The target was 6,7-dimethyl-8-ribityllumazine synthase: MTTLGLVVAEFNRPITEQMEQEALEAAQAAGAEVYETVRVPGAYDAPLAADRLARLEAVDAVAVIGTVITGDTDHDQVITDATAQRLSDVSLERDTPVTLGVTGPGMSAAEARERVENAGKAVDGALDLVDQLPDPVSDAASDSEPDPDSDS

The starting design was a 70-residue minibinder: SDDEADLTPEERRLFFILKKQLENFFDYRIDRFKARNPDASPEEIAAFEARMQRRLIRFVREMLRRFRRR

Predicted structure:
Amino acid sequence: MTTLGLVVAEFNRPITEQMEQEALEAAQAAGAEVYETVRVPGAYDAPLAADRLARLEAVDAVAVIGTVITGDTDHDQVITDATAQRLSDVSLERDTPVTLGVTGPGMSAAEARERVENAGKAVDGALDLVDQLPDPVSDAASDSEPDPDSDS
Amino acid sequence: SDDEADLTPEERRLFFILKKQLENFFDYRIDRFKARNPDASPEEIAAFEARMQRRLIRFVREMLRRFRRR
């Protein structure tokens, strides 16, 4: 029933392939479909891909997955925080859930492999939010009950 | 009458949504802290968790402030 867009940041590809498998398995287990997957070189590239997916009528939510294994410097932290800000902007502008299953910065490869399940958690979080997020269009065409306190 | 008293009802809805979207992004840091500090006391872990929670709340409130101005 719920349809997802998936963004895969491919830096550290063997690990991100495992993360992608976790995400696909989580979607399948919940009966959700992945409408489209967009692959980007790294997590910093994710906001554009998430925006393109969130614009699609068929996409109810977006999950972003990846891992940042490079050092845990102030520079790395600034970049990843800026990326999270940009993804949050996409979510607000598109009124579409965008969850982050990104681990790092400052992860070793071994630590990242132990945390591939975070991709599945991001999918589950996106699905939960679709259930909880009211329809931004205030008509009664859906199978959910509209809020009687609409704009006057 | 709660921590969100200065927010409109729509802003409170968005606060909830943003907080849920970002929780996993912040929570891996707690998991990493525990893994790298296996001898950390419960008090040290709680202090780190509280610091991550404060960063999450500040992040979300800043996003709402930026969005309101748009």

The site combined a target helix carrying A84, S88 and L92, a strand from V98 to T103, the following loop, and a helical stretch from E111 to L129. The binder laid its first helix across these, while its second helix covered the target's A84 to L92. Every structure and binding effect here was computed, so treat them as plausible guesses rather than measurements. Each mutant was made from the best design so far, which I call the reference.

The first change was A35->R, in the binder's first helix, where alanine only grazed target R115. The mutant was predicted to engage the target less tightly than the reference. The arginine formed a salt bridge with target E111 but also sat close to R115, so repulsion may have outweighed the new pairing.

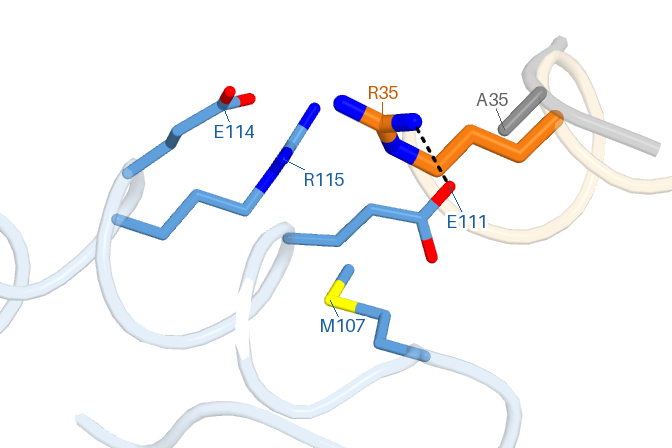
A35->R overlaid near target E111 and R115, with the old side chain gray, the new one orange and target residues blue. Here and below, any dashes link polar atoms that lie close in one sampled model; a bond that most other predictions lack is treated as absent in the text.

Q21->G removed a first-helix glutamine that hydrogen-bonded to target S91 and the V98 backbone and lay against P97, T99 and L129. The predicted verdict was stabilizing for binding, and this became the reference. G21 made a backbone-to-backbone hydrogen bond with target L100, and binder I17 reached target P97. Losing the side chain probably let the helix settle closer to the strand.

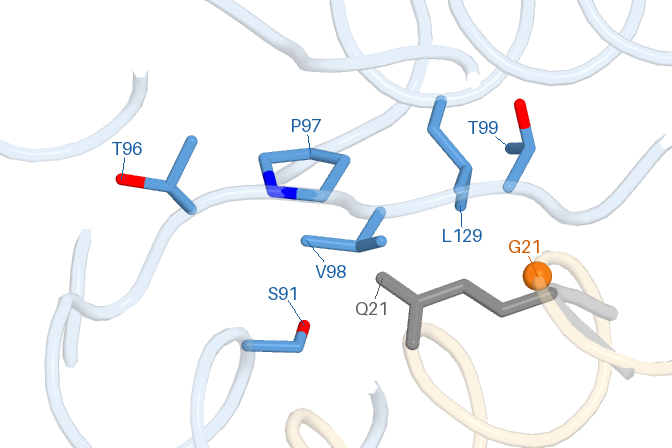
Q21->G beside target S91, P97, V98 and T99.

K20->T shortened a lysine resting on target L129. Afterward, the modelled binder held on far more loosely than the reference. Threonine still touched L129, though binder L22 lost target L100. The contacts explained little, but a beta-branched residue may have suited the helix poorly.

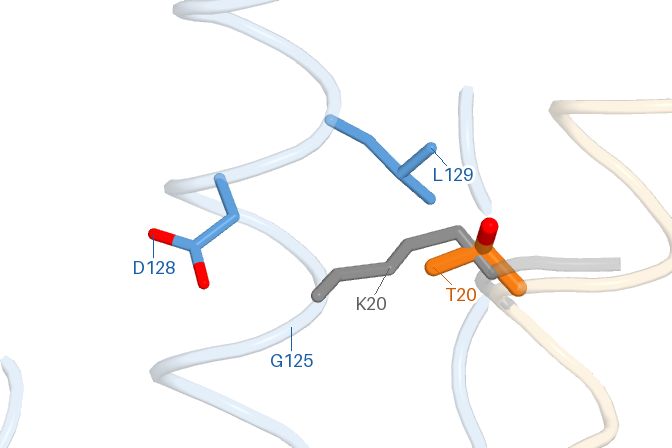
K20->T near target G125, D128 and L129.

R13->I + N24->T + A35->T replaced an arginine that paired with target D95 and touched P136, an asparagine that skimmed target L100, K121 and A122, and the alanine near target R115. This mutant badly underperformed the reference in predicted binding. It could not be placed reliably on the target, so its contacts were unknown, although isoleucine could not have kept the salt bridge.

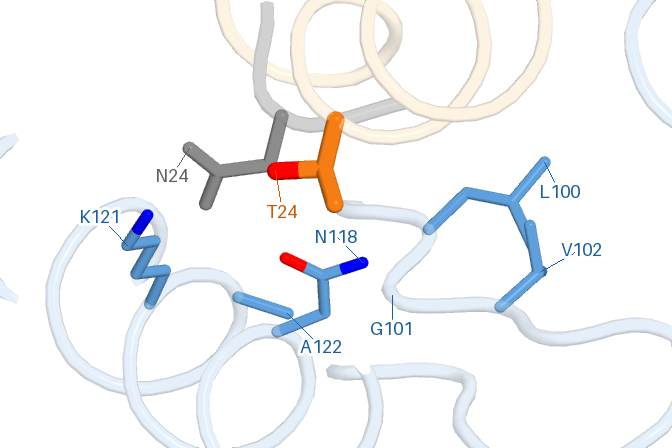
N24->T near target L100, N118, K121 and A122.

In F16->R + N24->F + D31->N, the old phenylalanine lay on target L129 and Q132, the asparagine made only glancing contacts, and the aspartate paired with target R115. The bottom line was much poorer predicted binding. R16 hardly reached L129, F24 leaned on target K121 and A122, and N31 hydrogen-bonded to target E114. The lost salt bridge was one plausible cost, but no change was isolated.

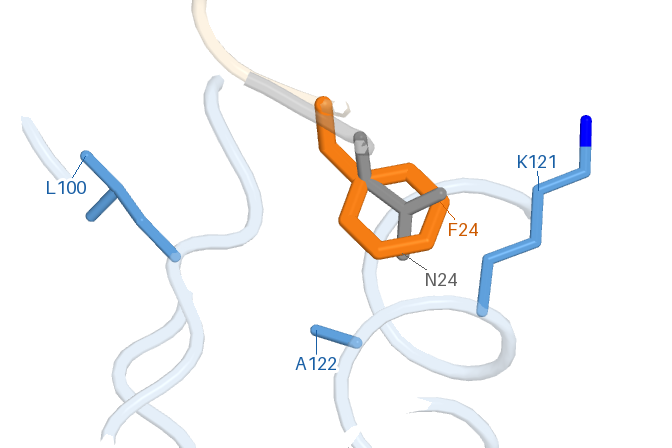
N24->F beside target L100, K121 and A122.

L14->H swapped a first-helix leucine that sat against target L92. The resulting binder was predicted to engage far less tightly than the reference. Histidine kept the L92 contact and added a hydrogen bond to target D95, so the contacts did not account for the drop.

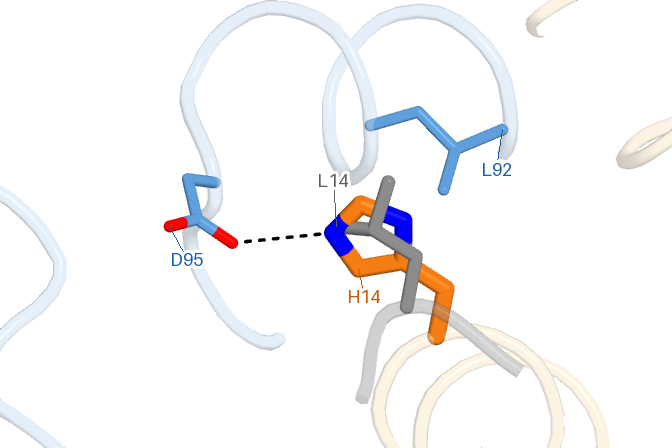
L14->H beside target L92 and D95.

Y28->H + R36->K + F59->T involved both helices. The tyrosine lay along target T103, G104 and M107, the arginine bonded to target E111 and the G106 backbone, and the phenylalanine covered target A84 and Q85. The computed verdict was strongly destabilizing, with no trustworthy placement of the binder. Disturbing several anchors at once may have been too much.

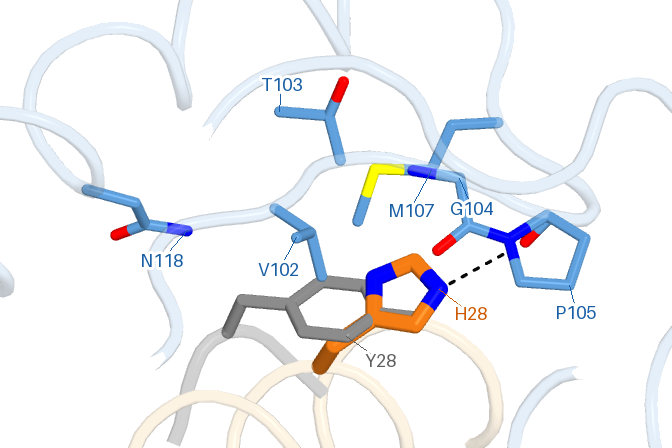
Y28->H near target T103, G104 and M107.

A35->R came up again, now alongside G21, with the alanine still just brushing target R115. After the change, the binder was expected to hold on more loosely than the reference. This time arginine paired with target E114, while binder F16, L22 and Y28 lost target Q132, L100 and G104, respectively. Despite gains elsewhere, accommodating it may have unsettled the helix.

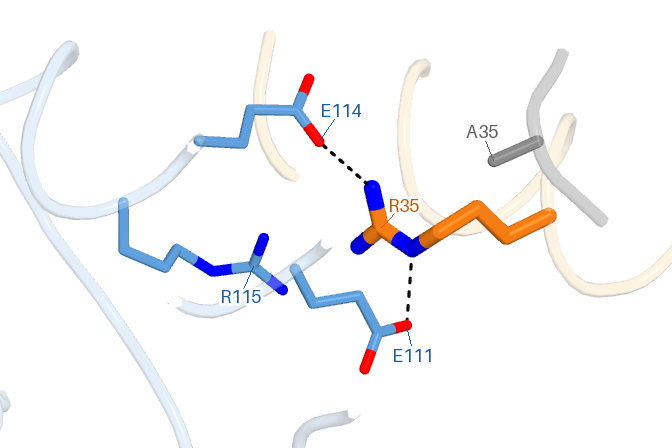
A35->R among target E111, E114 and R115.

R13->K + L18->D + R70->M altered the partner of target D95, a leucine against target S88 and L92, and the terminal arginine paired with target E93. This mutant fell far short of the reference in predicted binding and had no dependable pose. Putting a carboxylate against hydrophobic L92 was a likely liability, though the other changes could have contributed.

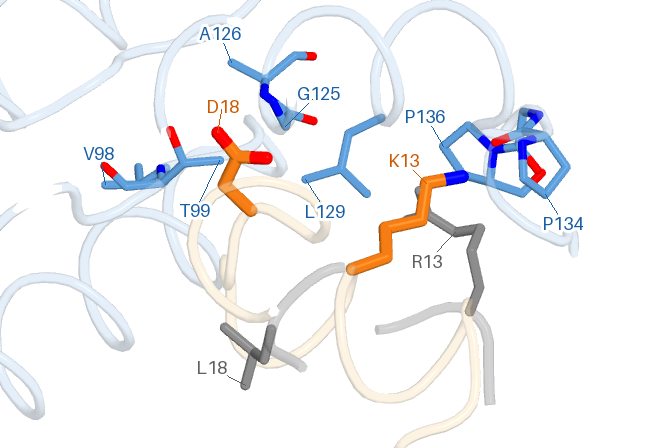
L18->D + R13->K laid onto the earlier pose, with target V98, T99, L129 and P134.

P9->D + D31->H + A35->W changed a proline with no lasting target contact, the aspartate paired with target R115, and the nearby alanine. The net result was much poorer computed binding. D9 stayed off the target, H31 hydrogen-bonded to R115, and W35 only grazed target E111. Giving up the charge pair was again a suspect.

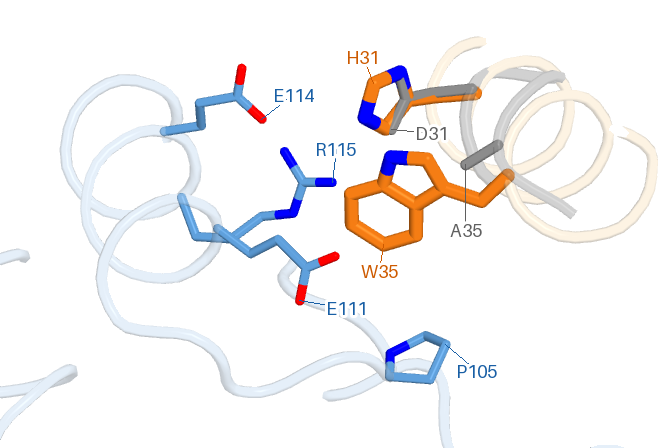
D31->H + A35->W overlaid near target E111, E114 and R115.

F16->L + G21->Q + F67->R replaced the ring on target L129 and Q132, the glycine bonded to target L100, and a second-helix ring on target L92 and E93. The mutant was modelled as engaging less tightly than the reference. Q21 recovered its original contacts and kept the backbone bond, but L16 left the target and R67 scarcely reached L92. Lost packing or renewed bulk at position 21 could explain this, and the backbone bond alone was apparently not enough.

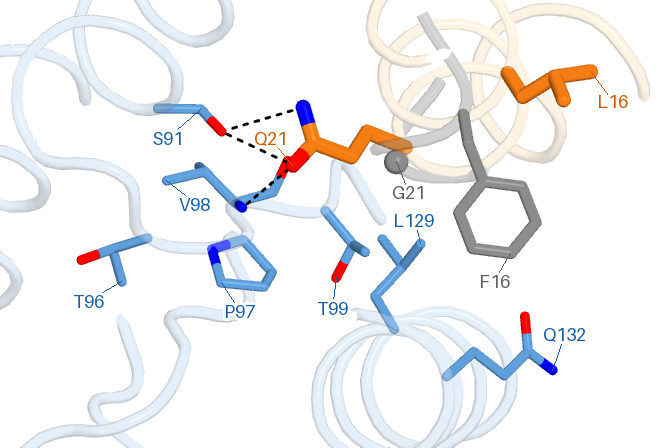
G21->Q + F16->L near target S91, V98, L129 and Q132.

N24->L + Y28->N + A35->L changed two residues that made only light contact, near target K121 and R115 respectively, and the tyrosine along target T103, G104 and M107. The predicted verdict was stabilizing, and all three were carried forward. L24 nestled against target G101, N118, K121 and A122, N28 hydrogen-bonded to target N118 and the V102 backbone, and L35 met target E111. The leucines probably filled underused space while the amide suited the strand's polar backbone, but the credit belonged to the set.

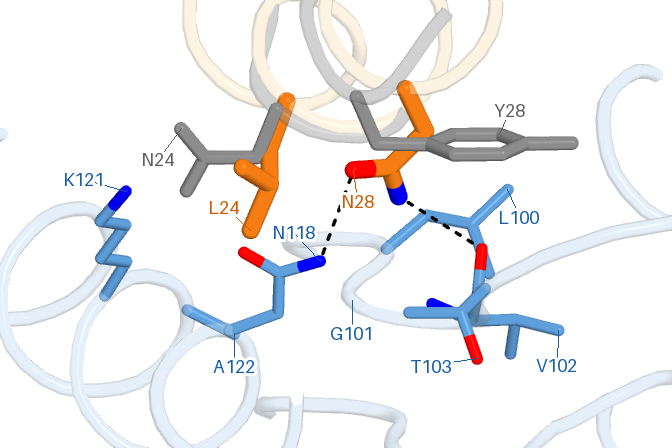
Y28->N + N24->L near target G101, V102, N118 and K121.

F67->H exchanged the ring lying on target L92 and E93. Afterward, the binder was predicted to hold on about as tightly as the reference, which stayed in place. Histidine still touched L92, suggesting that a more polar ring could do this job.

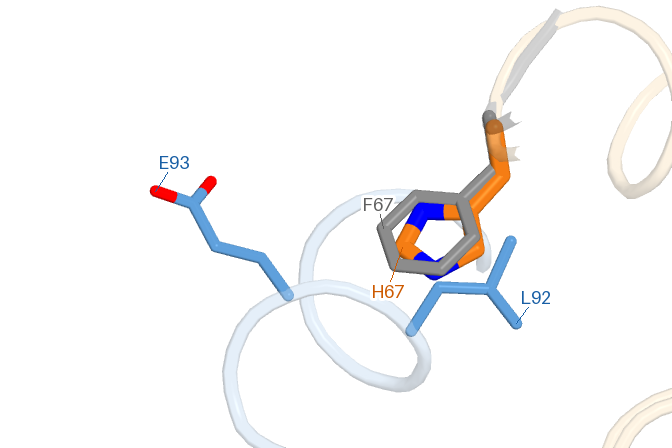
F67->H beside target L92 and E93.

T8->N + L18->W + G21->L changed a loop threonine with no steady partner, the leucine on target S88 and L92, and the glycine against target L100. In the prediction, this mutant greatly underperformed the reference, and its position on the target was uncertain. Added bulk at two close-fitting positions may have kept the helix from seating.

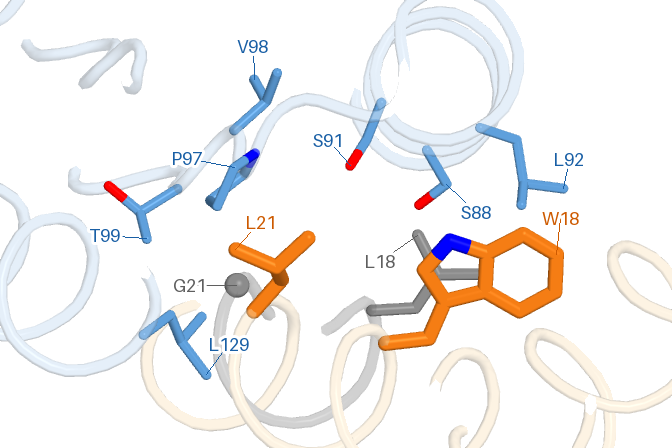
G21->L + L18->W near target S88, L92, V98 and T99.

R32->L removed an arginine that paired with target D72 and hydrogen-bonded to the G106 backbone. The bottom line was essentially unaffected predicted binding, and the change was not kept. Leucine rested on target G106 and M107, so nonpolar packing seemed to compensate for the lost polar bonds.

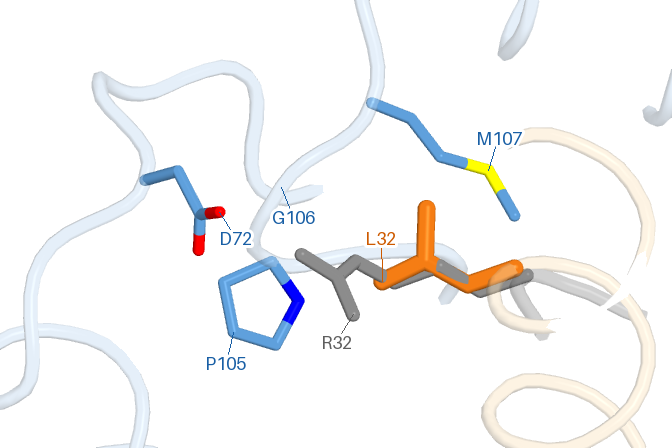
R32->L near target D72, G106 and M107.

L14->H + F16->R + F25->H replaced three hydrophobic residues, the first on target L92, the second on L129 and Q132, and the third on T80, A84 and L100. This binder was predicted to engage more tightly than the reference and took its place. H25 preserved the ring's packing and added a hydrogen bond to target D81, while H14 stayed on L92 and R16 just skimmed L129. H25 was the tempting explanation, since the other two changes had appeared in much weaker mutants, but the background had also changed and H25 was never tested alone.

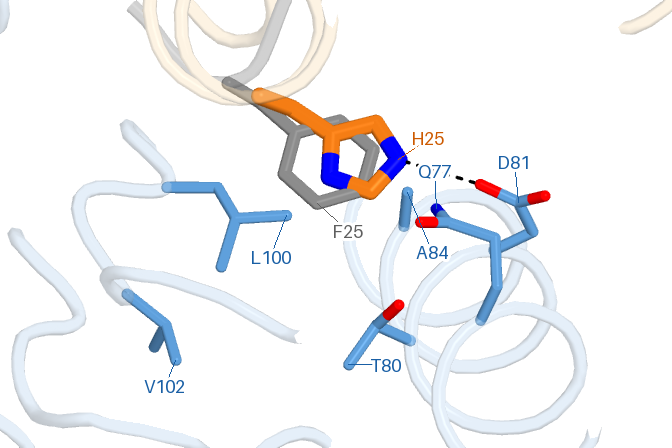
F25->H beside target T80, D81, A84 and L100.

F59->T shrank the second-helix residue covering target A84 and Q85. The computed verdict was strongly destabilizing. Threonine hardly reached Q85, and binder L64 and F67 lost target L92 and E93, respectively. The large ring probably helped seat that whole stretch of helix.

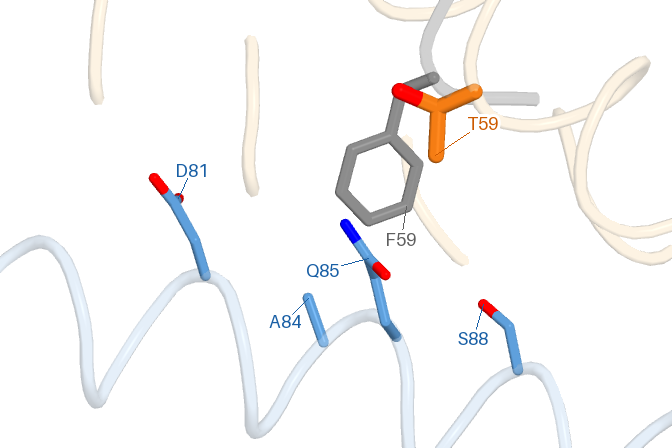
F59->T near target A84, Q85 and S88.

In R32->N + L35->W + M63->T, the arginine had touched target T73, Q77, P105 and G106, the leucine target M107, E111 and R115, and the methionine target Q85 and S88. After these changes, the modelled binder held on far more loosely than the reference. N32, W35 and T63 hydrogen-bonded to the target's P105 backbone, E111 and Q85, respectively, but binder G21 lost its bond to target L100. The new contacts may have come at the cost of the central fit.

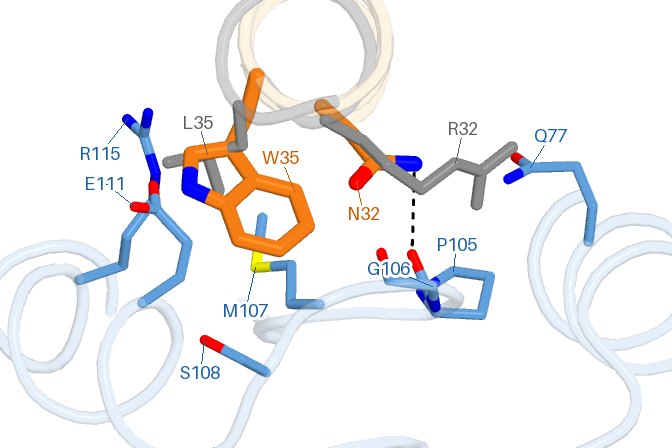
R32->N + L35->W near target Q77, P105, M107 and E111.

I17->L + L24->P + H25->K changed the isoleucine on target L129 and L133, the leucine on target G101, K121 and A122, and the histidine bonded to target D81. This mutant trailed the reference by a wide margin in predicted binding, and no reliable pose emerged. Proline, which cannot donate a backbone hydrogen bond, may have distorted the middle of the helix, though it was not tested separately.

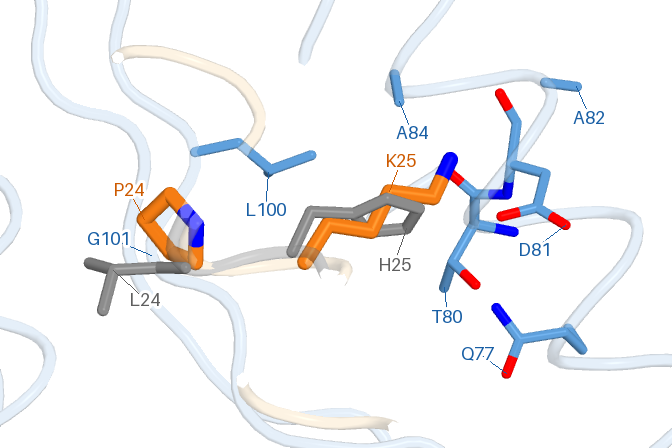
H25->K + L24->P laid onto the earlier pose, near target T80, D81, L100 and G101.

The best design overall carried L14->H + F16->R + Q21->G + N24->L + F25->H + Y28->N + A35->L and was predicted to bind far better than the start: SDDEADLTPEERRHFRILKKGLELHFDNRIDRFKLRNPDASPEEIAAFEARMQRRLIRFVREMLRRFRRR

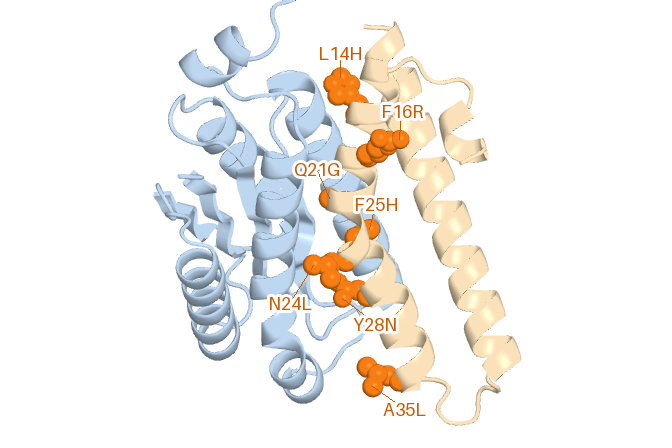
The final complex, with the target pale blue, the binder pale orange and side chains that differ from the start as orange spheres.

For this target, the predictions favored a first helix lying close to the strand around target L100, with glycine at binder position 21, the only gain traced to a single change. Around it, the preferred binder had aliphatic I17, L18, L24 and L35 for packing, H25 to both pack and hydrogen-bond at target D81, and a compact N28 to meet the target's V102 backbone, although the evidence for these came from combined changes. It also kept charge pairs from binder R13, D31, R36 and R70 to target D95, R115, E111 and D89/E93, respectively. Single changes argued for keeping the binder's long K20 and large F59, whereas position 32 tolerated leucine and position 67 histidine.

The predictions disfavored arginine at binder position 35 and threonine at 20 or 59, and accepted H14 only in combination. Less certainly, they also argued against bulk at 21, aspartate or tryptophan at 18, proline at 24 and losing the negative charge at 31. An extra hydrogen bond or salt bridge often came with weaker predicted binding, so judge each by whether the surrounding packing survives.